The target was an addiction module antidote protein of the HigA family, from Pseudomonadota, possibly just one domain of it.

Target sequence: MVKTHGNEFRPDYAVAPGEVLGEELEVRGMTQQELAKRTGLSPNYIVSVVQAKSSITPETALKFERTLGMPADYWLNLESEYQQALPWDYE

The site was a largely helical surface with adjoining loops, and the binder was a nanobody.

Starting nanobody: DVQLVESGGGLVQPGGSLRLSCAASGDFFGIGFWGWYRQAPGKQRELVATIFLNIGDFYADSVKGRFTISRDNAKNTVYLQMNSLRPEDTAVYYCNALASYRHYRFSAYWGQGTLVTVSS

Computed backbone of the complex, before any changes:
Amino acid sequence: MVKTHGNEFRPDYAVAPGEVLGEELEVRGMTQQELAKRTGLSPNYIVSVVQAKSSITPETALKFERTLGMPADYWLNLESEYQQALPWDYE
Amino acid sequence: DVQLVESGGGLVQPGGSLRLSCAASGDFFGIGFWGWYRQAPGKQRELVATIFLNIGDFYADSVKGRFTISRDNAKNTVYLQMNSLRPEDTAVYYCNALASYRHYRFSAYWGQGTLVTVSS
Repeated sequence: MVKTHGNEFRPDYAVAPGEVLGEELEVRGMTQQELAKRTGLSPNYIVSVVQAKSSITPETALKFERTLGMPADYWLNLESEYQQALPWDYE
Repeated sequence: DVQLVESGGGLVQPGGSLRLSCAASGDFFGIGFWGWYRQAPGKQRELVATIFLNIGDFYADSVKGRFTISRDNAKNTVYLQMNSLRPEDTAVYYCNALASYRHYRFSAYWGQGTLVTVSS
């Protein structure tokens, strides 16, 4: 399903939050393992988020805020836009 | 392939303004995410502002209220309007984009940077 919105930019594709997270980790020189340690989240879960195989939950977003300094609402908004851009539920 | 070219940097006095531009060219379907980063001498590159579709904008606390990110989708261009500039804003500013070659696959691209110097 393709979403089209007049003058608003609403393509039928969107960047997954995990791709944004991956770029931020690279810029900081922080590994996914280090992020897991600092957030208290399992390494497997962090990998799944970076690969866009798991969504970012409110709990995770708060941990990213405390660890990375980027607000929880930032991560949740990225997740919301990503989910709305999917043509249908792929899980 | 995608190339990003920044422009608009320069020397400006404290309190002044500059508008940075970053234009994308090459073979892509669209850009799903734009970011502005900056790197001051001897410091780590840091995120300044992002724009994701029409929502989810982010600004670093140090620039809130002074900097504005915007985009022109027809020109595949992102802008950073920088007002009330301070000496601590001196840095090379880098444009970052996640561009789609296909509908659901994005790759990261970076510009070469544009220098902003804020000095009396």

Residues were numbered sequentially along each chain, not by an antibody scheme. Every structure and every effect on binding came from computation, not measurement. In what follows, replaced residues are always the binder's, and the residues they touch are the target's.

The first trial paired Phe58Tyr in CDR2 with Phe106Val in CDR3. Phe58 had rested against Met70, Pro71 and Tyr74, and Phe106 against Tyr13, Ala14 and Val15. The variant's affinity was estimated to be lower than that of the starting design, which remained the working design. Tyr58 lost Met70, while Val106 touched Val15 and Glu19. Shedding nonpolar contact at either position may have been the cost.

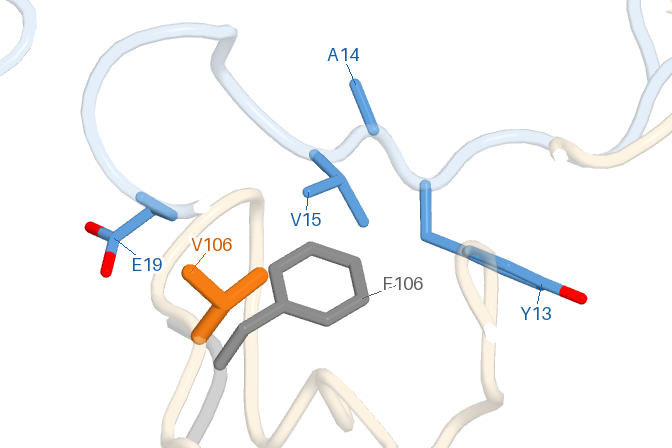
Phe106Val beside target Tyr13, Ala14, Val15 and Glu19, with the old side chain gray, the new one orange and the target's residues blue. Here and below, any dashes link polar atoms that lie close in one sampled model; some don't hold up in repeat predictions, and the text doesn't count them.

The second trial combined Ile31Tyr and Gly32Tyr in CDR1 with Phe106Ala. Ile31 had grazed Tyr13, Gly32 had grazed Tyr13 and Val15, and Phe106 had covered Tyr13 through Val15. The predicted direction for binding was sharply downward. No reliable pose emerged, so contacts offered no explanation, although adjacent tyrosines could have crowded the loop.

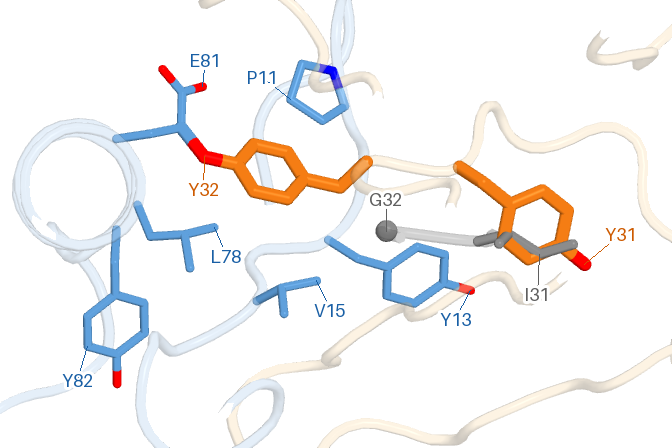
Gly32Tyr and Ile31Tyr near target Tyr13, Val15 and Leu78.

Next came Ile31Phe with Ile55Met, changing the light touch on Tyr13 and a CDR2 side chain that lay against Glu81. Applied to the working design, the pair was predicted to strongly disfavor binding. The variant could not be placed with confidence. As before, an aromatic ring had entered position 31, a possible but unproven cause.

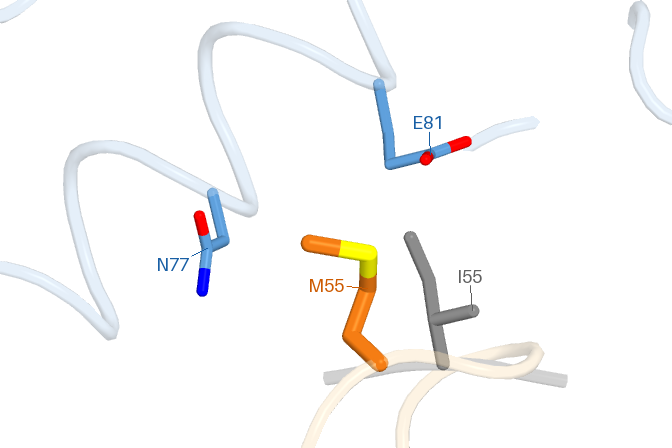
Ile55Met near target Asn77 and Glu81.

The fourth trial made Leu98Tyr, His103Arg and Phe106Ser, all in CDR3. Leu98 had contacted Val15, Glu19 and Val20, His103 had brushed Asp12 and Tyr13, and Phe106 still covered Tyr13 through Val15. The prediction was that these might render the binder more potent at binding, and they were carried forward.

Tyr98 kept Val15 and Val20, Ser106 hydrogen-bonded to Glu19, and Arg103 had no persistent partner. The pose shifted: the binder's Leu47 and Thr50 met Tyr74, and its Leu53 backbone bonded to Glu81, while its Tyr37 let go of Glu24 and Val27, and its Trp110 left Val27. A hydroxyl suits a carboxylate, but the gain could equally have come from this reseating.

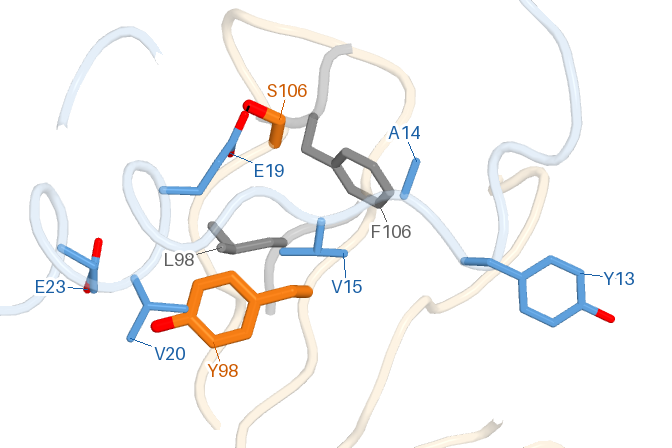
Leu98Tyr and Phe106Ser with target Val15, Glu19, Val20 and Glu23.

The fifth trial brought Gly32Ser, Phe52Ile and Ile55Leu. Gly32 had skimmed Tyr13 and Val15, and Phe52 had pressed on Asn77, Leu78 and Glu81. Ile55 had touched Asn77, Ser80, Glu81 and Gln84, with a backbone hydrogen bond to Glu81. Relative to the working design, the set greatly weakened the modelled association. Without a trustworthy pose the cause stayed open, though CDR2 may have been sensitive to side-chain branching.

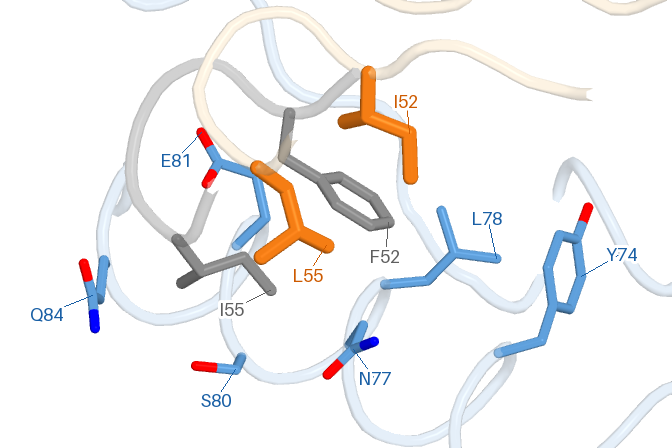
Ile55Leu and Phe52Ile beside target Asn77, Leu78 and Glu81.

The sixth trial tried Phe33Leu in CDR1 with Phe58Val. Phe33 had lain on Val15 and Leu78, and Phe58 on Pro71, Asp73 and Tyr74. What happened to predicted binding was that it went up, and both replacements joined the working design. Leu33 kept only Leu78, while Val58 kept all the ring's partners. The binder's Tyr37 and Leu47 gained Met70 and its Tyr98 gained Glu23, though its Asn54 lost packing against Glu81 and Gln84. Smaller hydrophobic side chains perhaps let the framework settle closer.

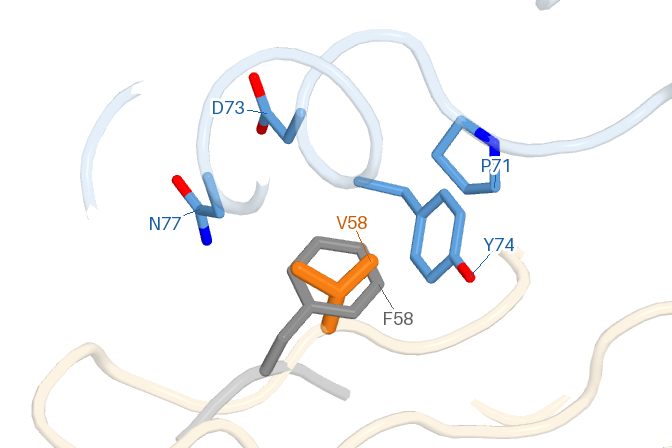
Phe58Val against target Pro71, Asp73 and Tyr74.

Then came Thr50Met, Leu53Lys and Tyr59Met in CDR2. Thr50 had touched Tyr74, Leu53 had held Glu81 by packing and a backbone hydrogen bond, and Tyr59 had grazed Pro71. Affinity was estimated to be far below that of the working design. Met50 kept Tyr74 and Met59 had no stable contact. Lys53 traded Glu81 for a salt bridge with Asp12, and binder contacts with Leu78, Met70 and Tyr74 were lost elsewhere. The new charge pair apparently could not repay that loosening.

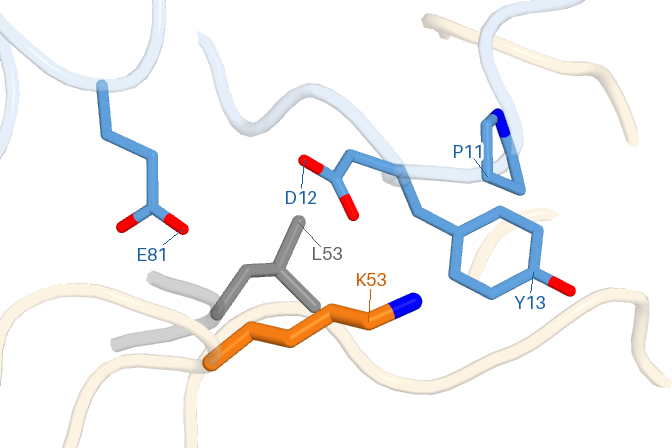
Leu53Lys with target Asp12 and Glu81.

The eighth trial joined Ile55Thr to Arg102Gly in CDR3. Ile55 had lain along Asn77, Ser80 and Glu81, its backbone bonded to Glu81, whereas Arg102 had no lasting contact. Here the computed direction for binding was upward, and both were retained. Thr55 gave up Ser80 but added a side-chain hydrogen bond to Glu81. Threonine branches like isoleucine and offers a hydroxyl, which plausibly suited this polar patch. Gly102 found no steady partner but may have helped indirectly.

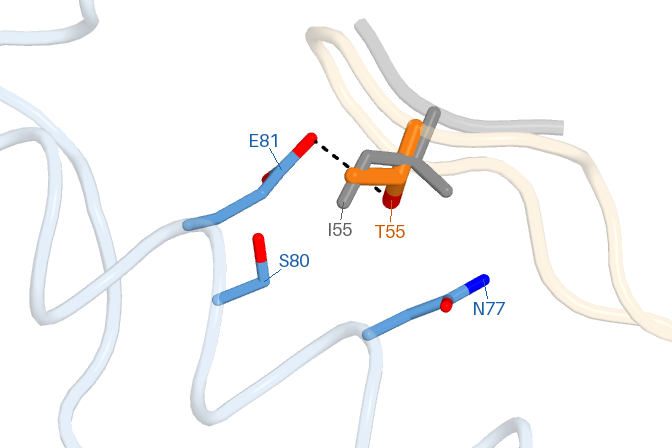
Ile55Thr beside target Asn77, Ser80 and Glu81.

The ninth trial made Asn54Ser and Gly56Ser in CDR2, where the backbone had hydrogen-bonded to Glu81 and Asn77, respectively. Applied to the working design, the pair was predicted to be about neutral for binding, and it was not adopted. Both bonds survived, and Ser54 added its own to Glu81. Main-chain bonds need no particular side chain, which may explain the tolerance.

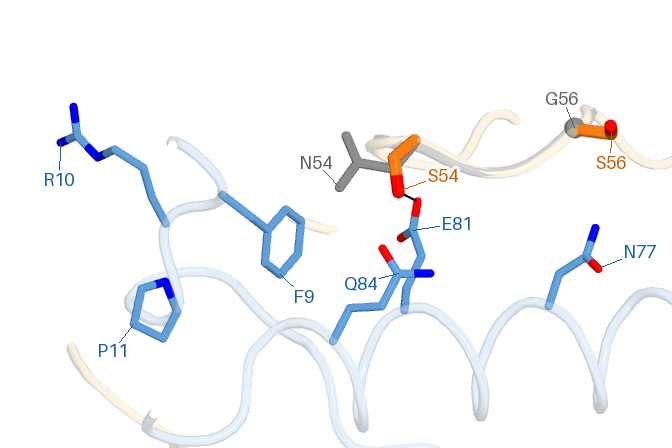
Asn54Ser and Gly56Ser near target Asn77 and Glu81.

The tenth trial paired Tyr98His with Ser106Gly. Tyr98 had spanned Val15, Glu19, Val20 and Glu23, and Ser106 had bonded to Glu19. The modelling suggested that these might leave the binder much less potent at binding. His98 reached only Val15, Gly106 scarcely met Glu19, and the pose shifted, with the binder's Arg45 leaving Val27. The smaller ring and missing hydroxyl probably loosened CDR3's hold on this helix.

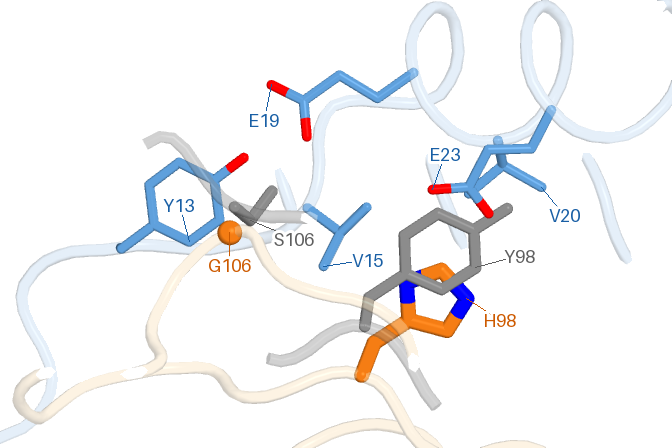
Tyr98His and Ser106Gly with target Val15, Glu19, Val20 and Glu23.

The eleventh trial combined Asn54Ser, at a backbone bond to Glu81, with Tyr98Lys, at the ring spanning Val15, Glu19, Val20 and Glu23. Relative to the working design, they greatly weakened the predicted association. Ser54 again bonded to Glu81, and Lys98 formed a salt bridge with Glu23 but lost Glu19. Framework contacts with Met70 and Val27 disappeared, as did the binder's Thr55 side-chain bond. Since Ser54 had been tolerated earlier, losing the ring was the likelier cause.

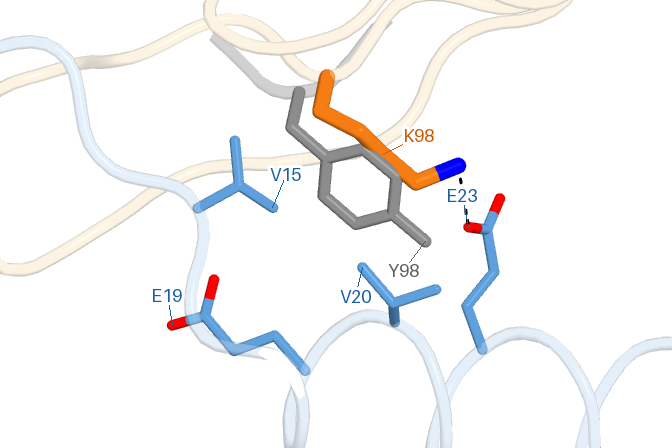
Tyr98Lys among target Val15, Glu19, Val20 and Glu23.

The twelfth trial introduced Tyr59Asp, Ser100Ala and Ser106Gln. The old residues had, respectively, brushed Pro71, leaned on Tyr13 and bonded to Glu19. What happened to computed binding was that it fell steeply. There was no dependable pose to interpret, although an aspartate near the target's acidic Asp73 might have been repelled.

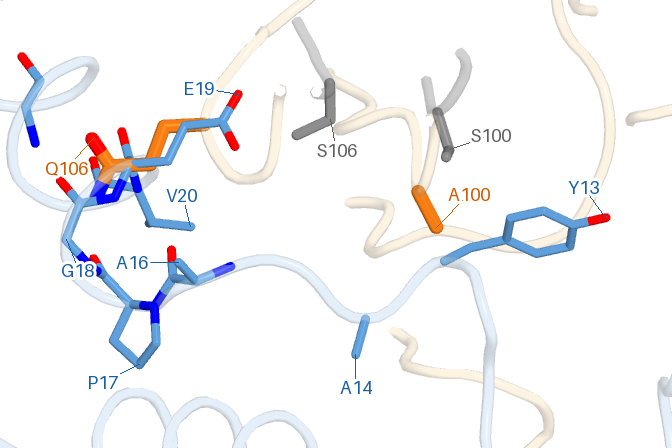
Ser100Ala and Ser106Gln, with the variant laid onto the earlier design's pose, near target Tyr13, Ala14 and Glu19.

Ser106Asn and Ser107Glu followed. Ser106 had bonded to Glu19, which Ser107 had only grazed. This variant's affinity was estimated to be lower than the working design's. Neither new residue held a steady contact, the pose shifted, and the binder's Arg45 lost its salt bridge with Glu24. Placing a glutamate beside the target's Glu19 may have pushed the loop away.

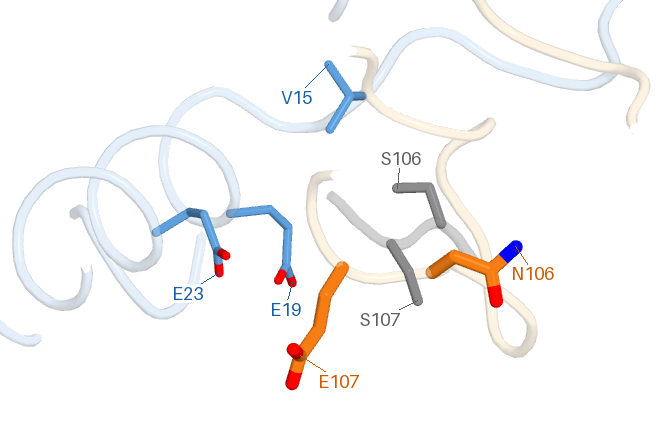
Ser106Asn and Ser107Glu near target Val15, Glu19 and Glu23.

The fourteenth trial made Leu33Ser and Val58Pro. Leu33 had sat against Leu78, and Val58 against Pro71, Asp73 and Tyr74. Predicted binding headed far downward. The nanobody took a different pose, with Ser33 touching Pro71 and bonding to the Gly69 backbone, and Pro58 just reaching Arg28. Removing a hydrophobic contact while constraining the backbone with proline probably undid the original fit.

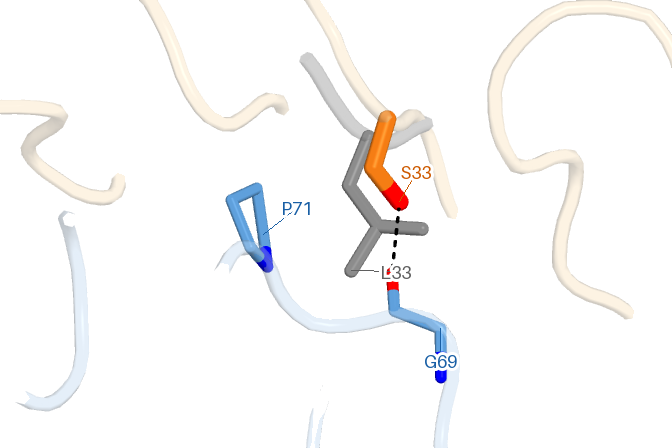
Leu33Ser near target Gly69 and Pro71, with the old binder laid onto the new pose.

The fifteenth trial paired Gly32Arg with Ser107Thr. Gly32 had lightly touched Tyr13 and Val15, and Ser107 had just reached Glu19. Applied to the working design, they were expected to disfavor binding. Arg32 lay against Tyr13 and Val15 and hydrogen-bonded to the backbone of Pro11 and Tyr13, while Thr107 had no regular partner. These richer contacts did not explain the decline; perhaps the loop needed glycine's flexibility.

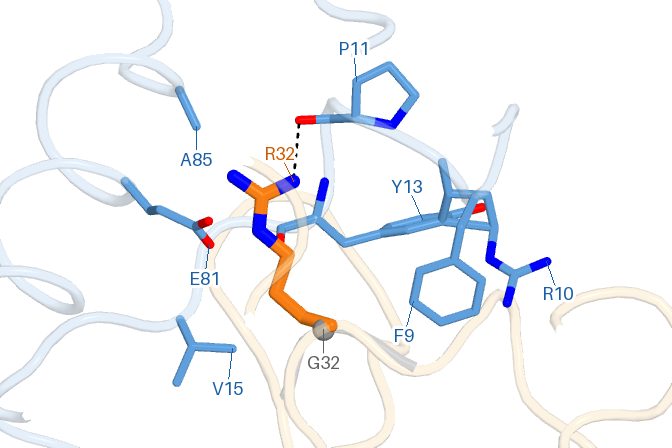
Gly32Arg beside target Pro11, Tyr13 and Val15.

The sixteenth trial combined Phe29Ser in CDR1, Asn54Ser and Tyr104Thr in CDR3. Phe29 had held Tyr13 through packing and a backbone bond, Asn54's backbone had bonded to Glu81, and Tyr104 had skimmed Tyr82 and Asp89. The prediction left the binder about equally potent at binding, so the working design stood. Ser29 hardly touched Tyr13 and Thr104 lost its light contacts. New bonds, from Ser54 to Glu81 and from the binder's Ser106 backbone to Glu19, may have compensated.

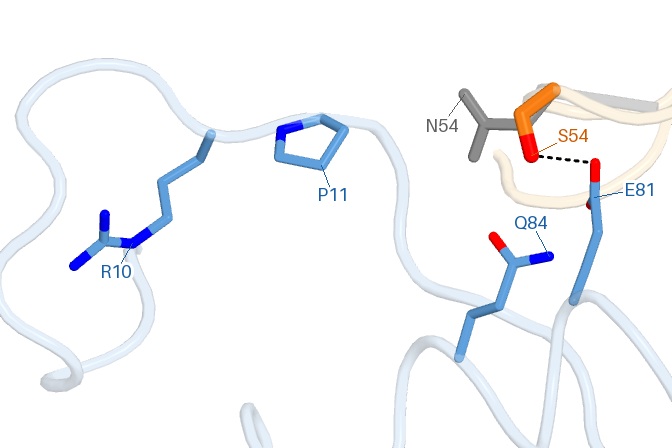
Asn54Ser near target Glu81 and Gln84.

Next were Phe52Leu and Ser106Asn. Phe52 had covered Tyr74, Asn77, Leu78 and Glu81, and Ser106 had bonded to Glu19. Relative to the working design, they did not appreciably alter the modelled association and were set aside. Leu52 kept all but Tyr74, and Asn106 bonded to Glu19 and the Ala14 backbone. Asparagine could apparently serve here, which pointed toward Glu107 as the problem in the thirteenth trial.

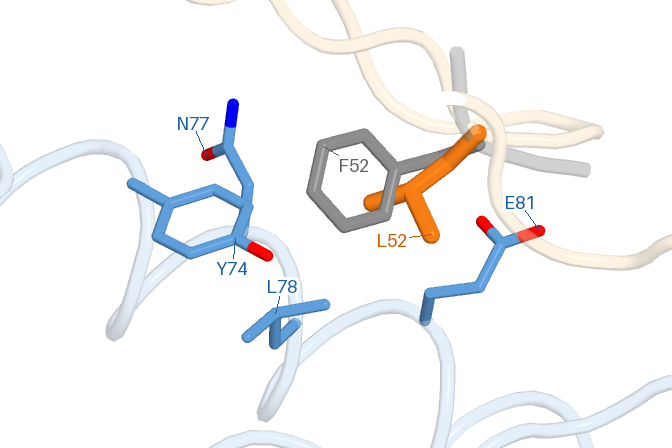
Phe52Leu against target Tyr74, Asn77, Leu78 and Glu81.

The eighteenth trial brought Thr50Leu, Tyr98Arg and Ser107His. Thr50 had touched Tyr74, Tyr98 had spanned Val15, Glu19, Val20 and Glu23, and Ser107 had brushed Glu19. What happened to predicted binding was that it dropped a long way. Leu50 kept Tyr74, His107 grazed Glu23, and Arg98 kept the valines and formed a salt bridge with Glu23. Despite new bonds to Ala14, the binder lost contacts with Leu78, Met70 and Val27. As with lysine, charge seemed a poor substitute for the ring, though bulk at position 50 was also suspect.

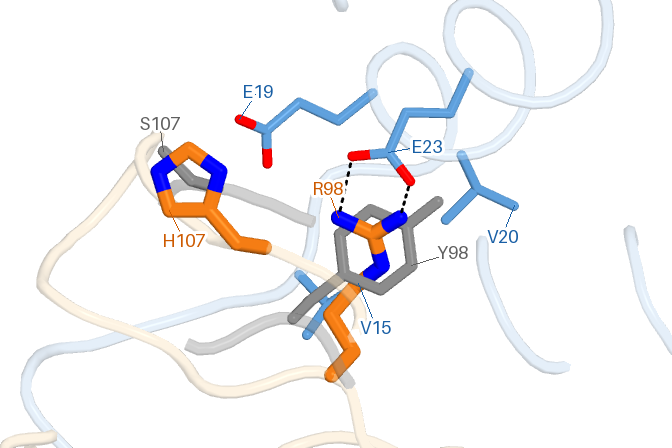
Tyr98Arg and Ser107His with target Val15, Glu19, Val20 and Glu23.

The nineteenth trial paired Tyr59Trp, at the faint Pro71 contact, with Ser106Arg, at the bond to Glu19. Affinity was estimated to be close to that of the working design, which stayed unchanged. Trp59 reached Asp73, Tyr74 and Asn77, and Arg106 formed a salt bridge with Glu19. However, framework contacts with Met70 and Val27 vanished and the binder's Asp57 approached the like-charged Glu81, so gains and losses may have cancelled.

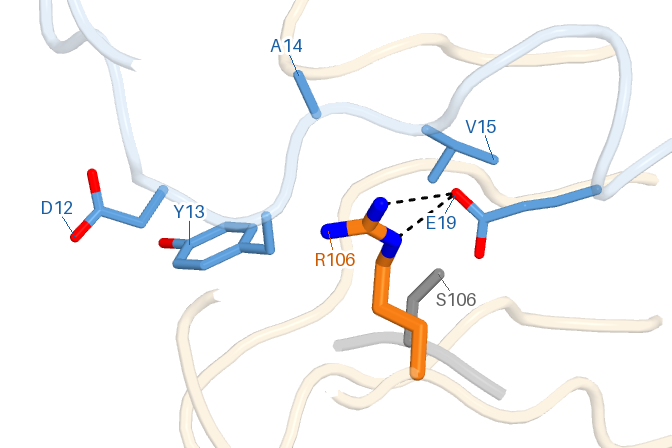
Ser106Arg beside target Tyr13, Val15 and Glu19.

The best design overall was therefore the one from the eighth trial, carrying Phe33Leu, Ile55Thr, Phe58Val, Leu98Tyr, Arg102Gly, His103Arg and Phe106Ser. It was predicted to bind far better than the start, with a confidently modelled interface in which the binder's Arg103 formed a salt bridge with Asp89, albeit near the target's Lys3.

Final nanobody: DVQLVESGGGLVQPGGSLRLSCAASGDFFGIGLWGWYRQAPGKQRELVATIFLNTGDVYADSVKGRFTISRDNAKNTVYLQMNSLRPEDTAVYYCNAYASYGRYRSSAYWGQGTLVTVSS

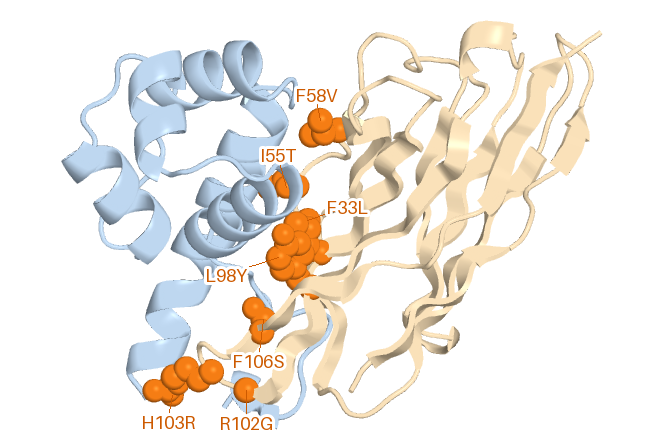
The whole final complex, with the target pale blue, the binder pale orange and the side chains that differ from the start as orange spheres.

So what did this target want? Since replacements always came in groups, each preference remained an inference. The predictions favored tyrosine at binder position 98, lying across Val15, Glu19, Val20 and Glu23, and a hydrogen-bond donor for Glu19 at 106. Serine served there, asparagine and arginine appeared tolerable, and the glutamine variant fared badly.

Along the target's stretch from Met70 to Glu81, they favored compact hydrophobic residues at 33 and 58, phenylalanine or leucine at 52, and threonine at 55, with the CDR2 backbone bonded to Asn77 and Glu81. The binder's framework completed the interface, with Tyr37 and Leu47 on Met70, and Arg45 and Trp110 on Val27.

The predictions argued against aromatic rings at 31, replacing Gly32, enlarging Thr50, proline at 58, and acidic residues at 59 or 107. Although the site was rich in acids, they also disfavored positive charges at 53 or 98, where new salt bridges came with a loss of nonpolar packing elsewhere.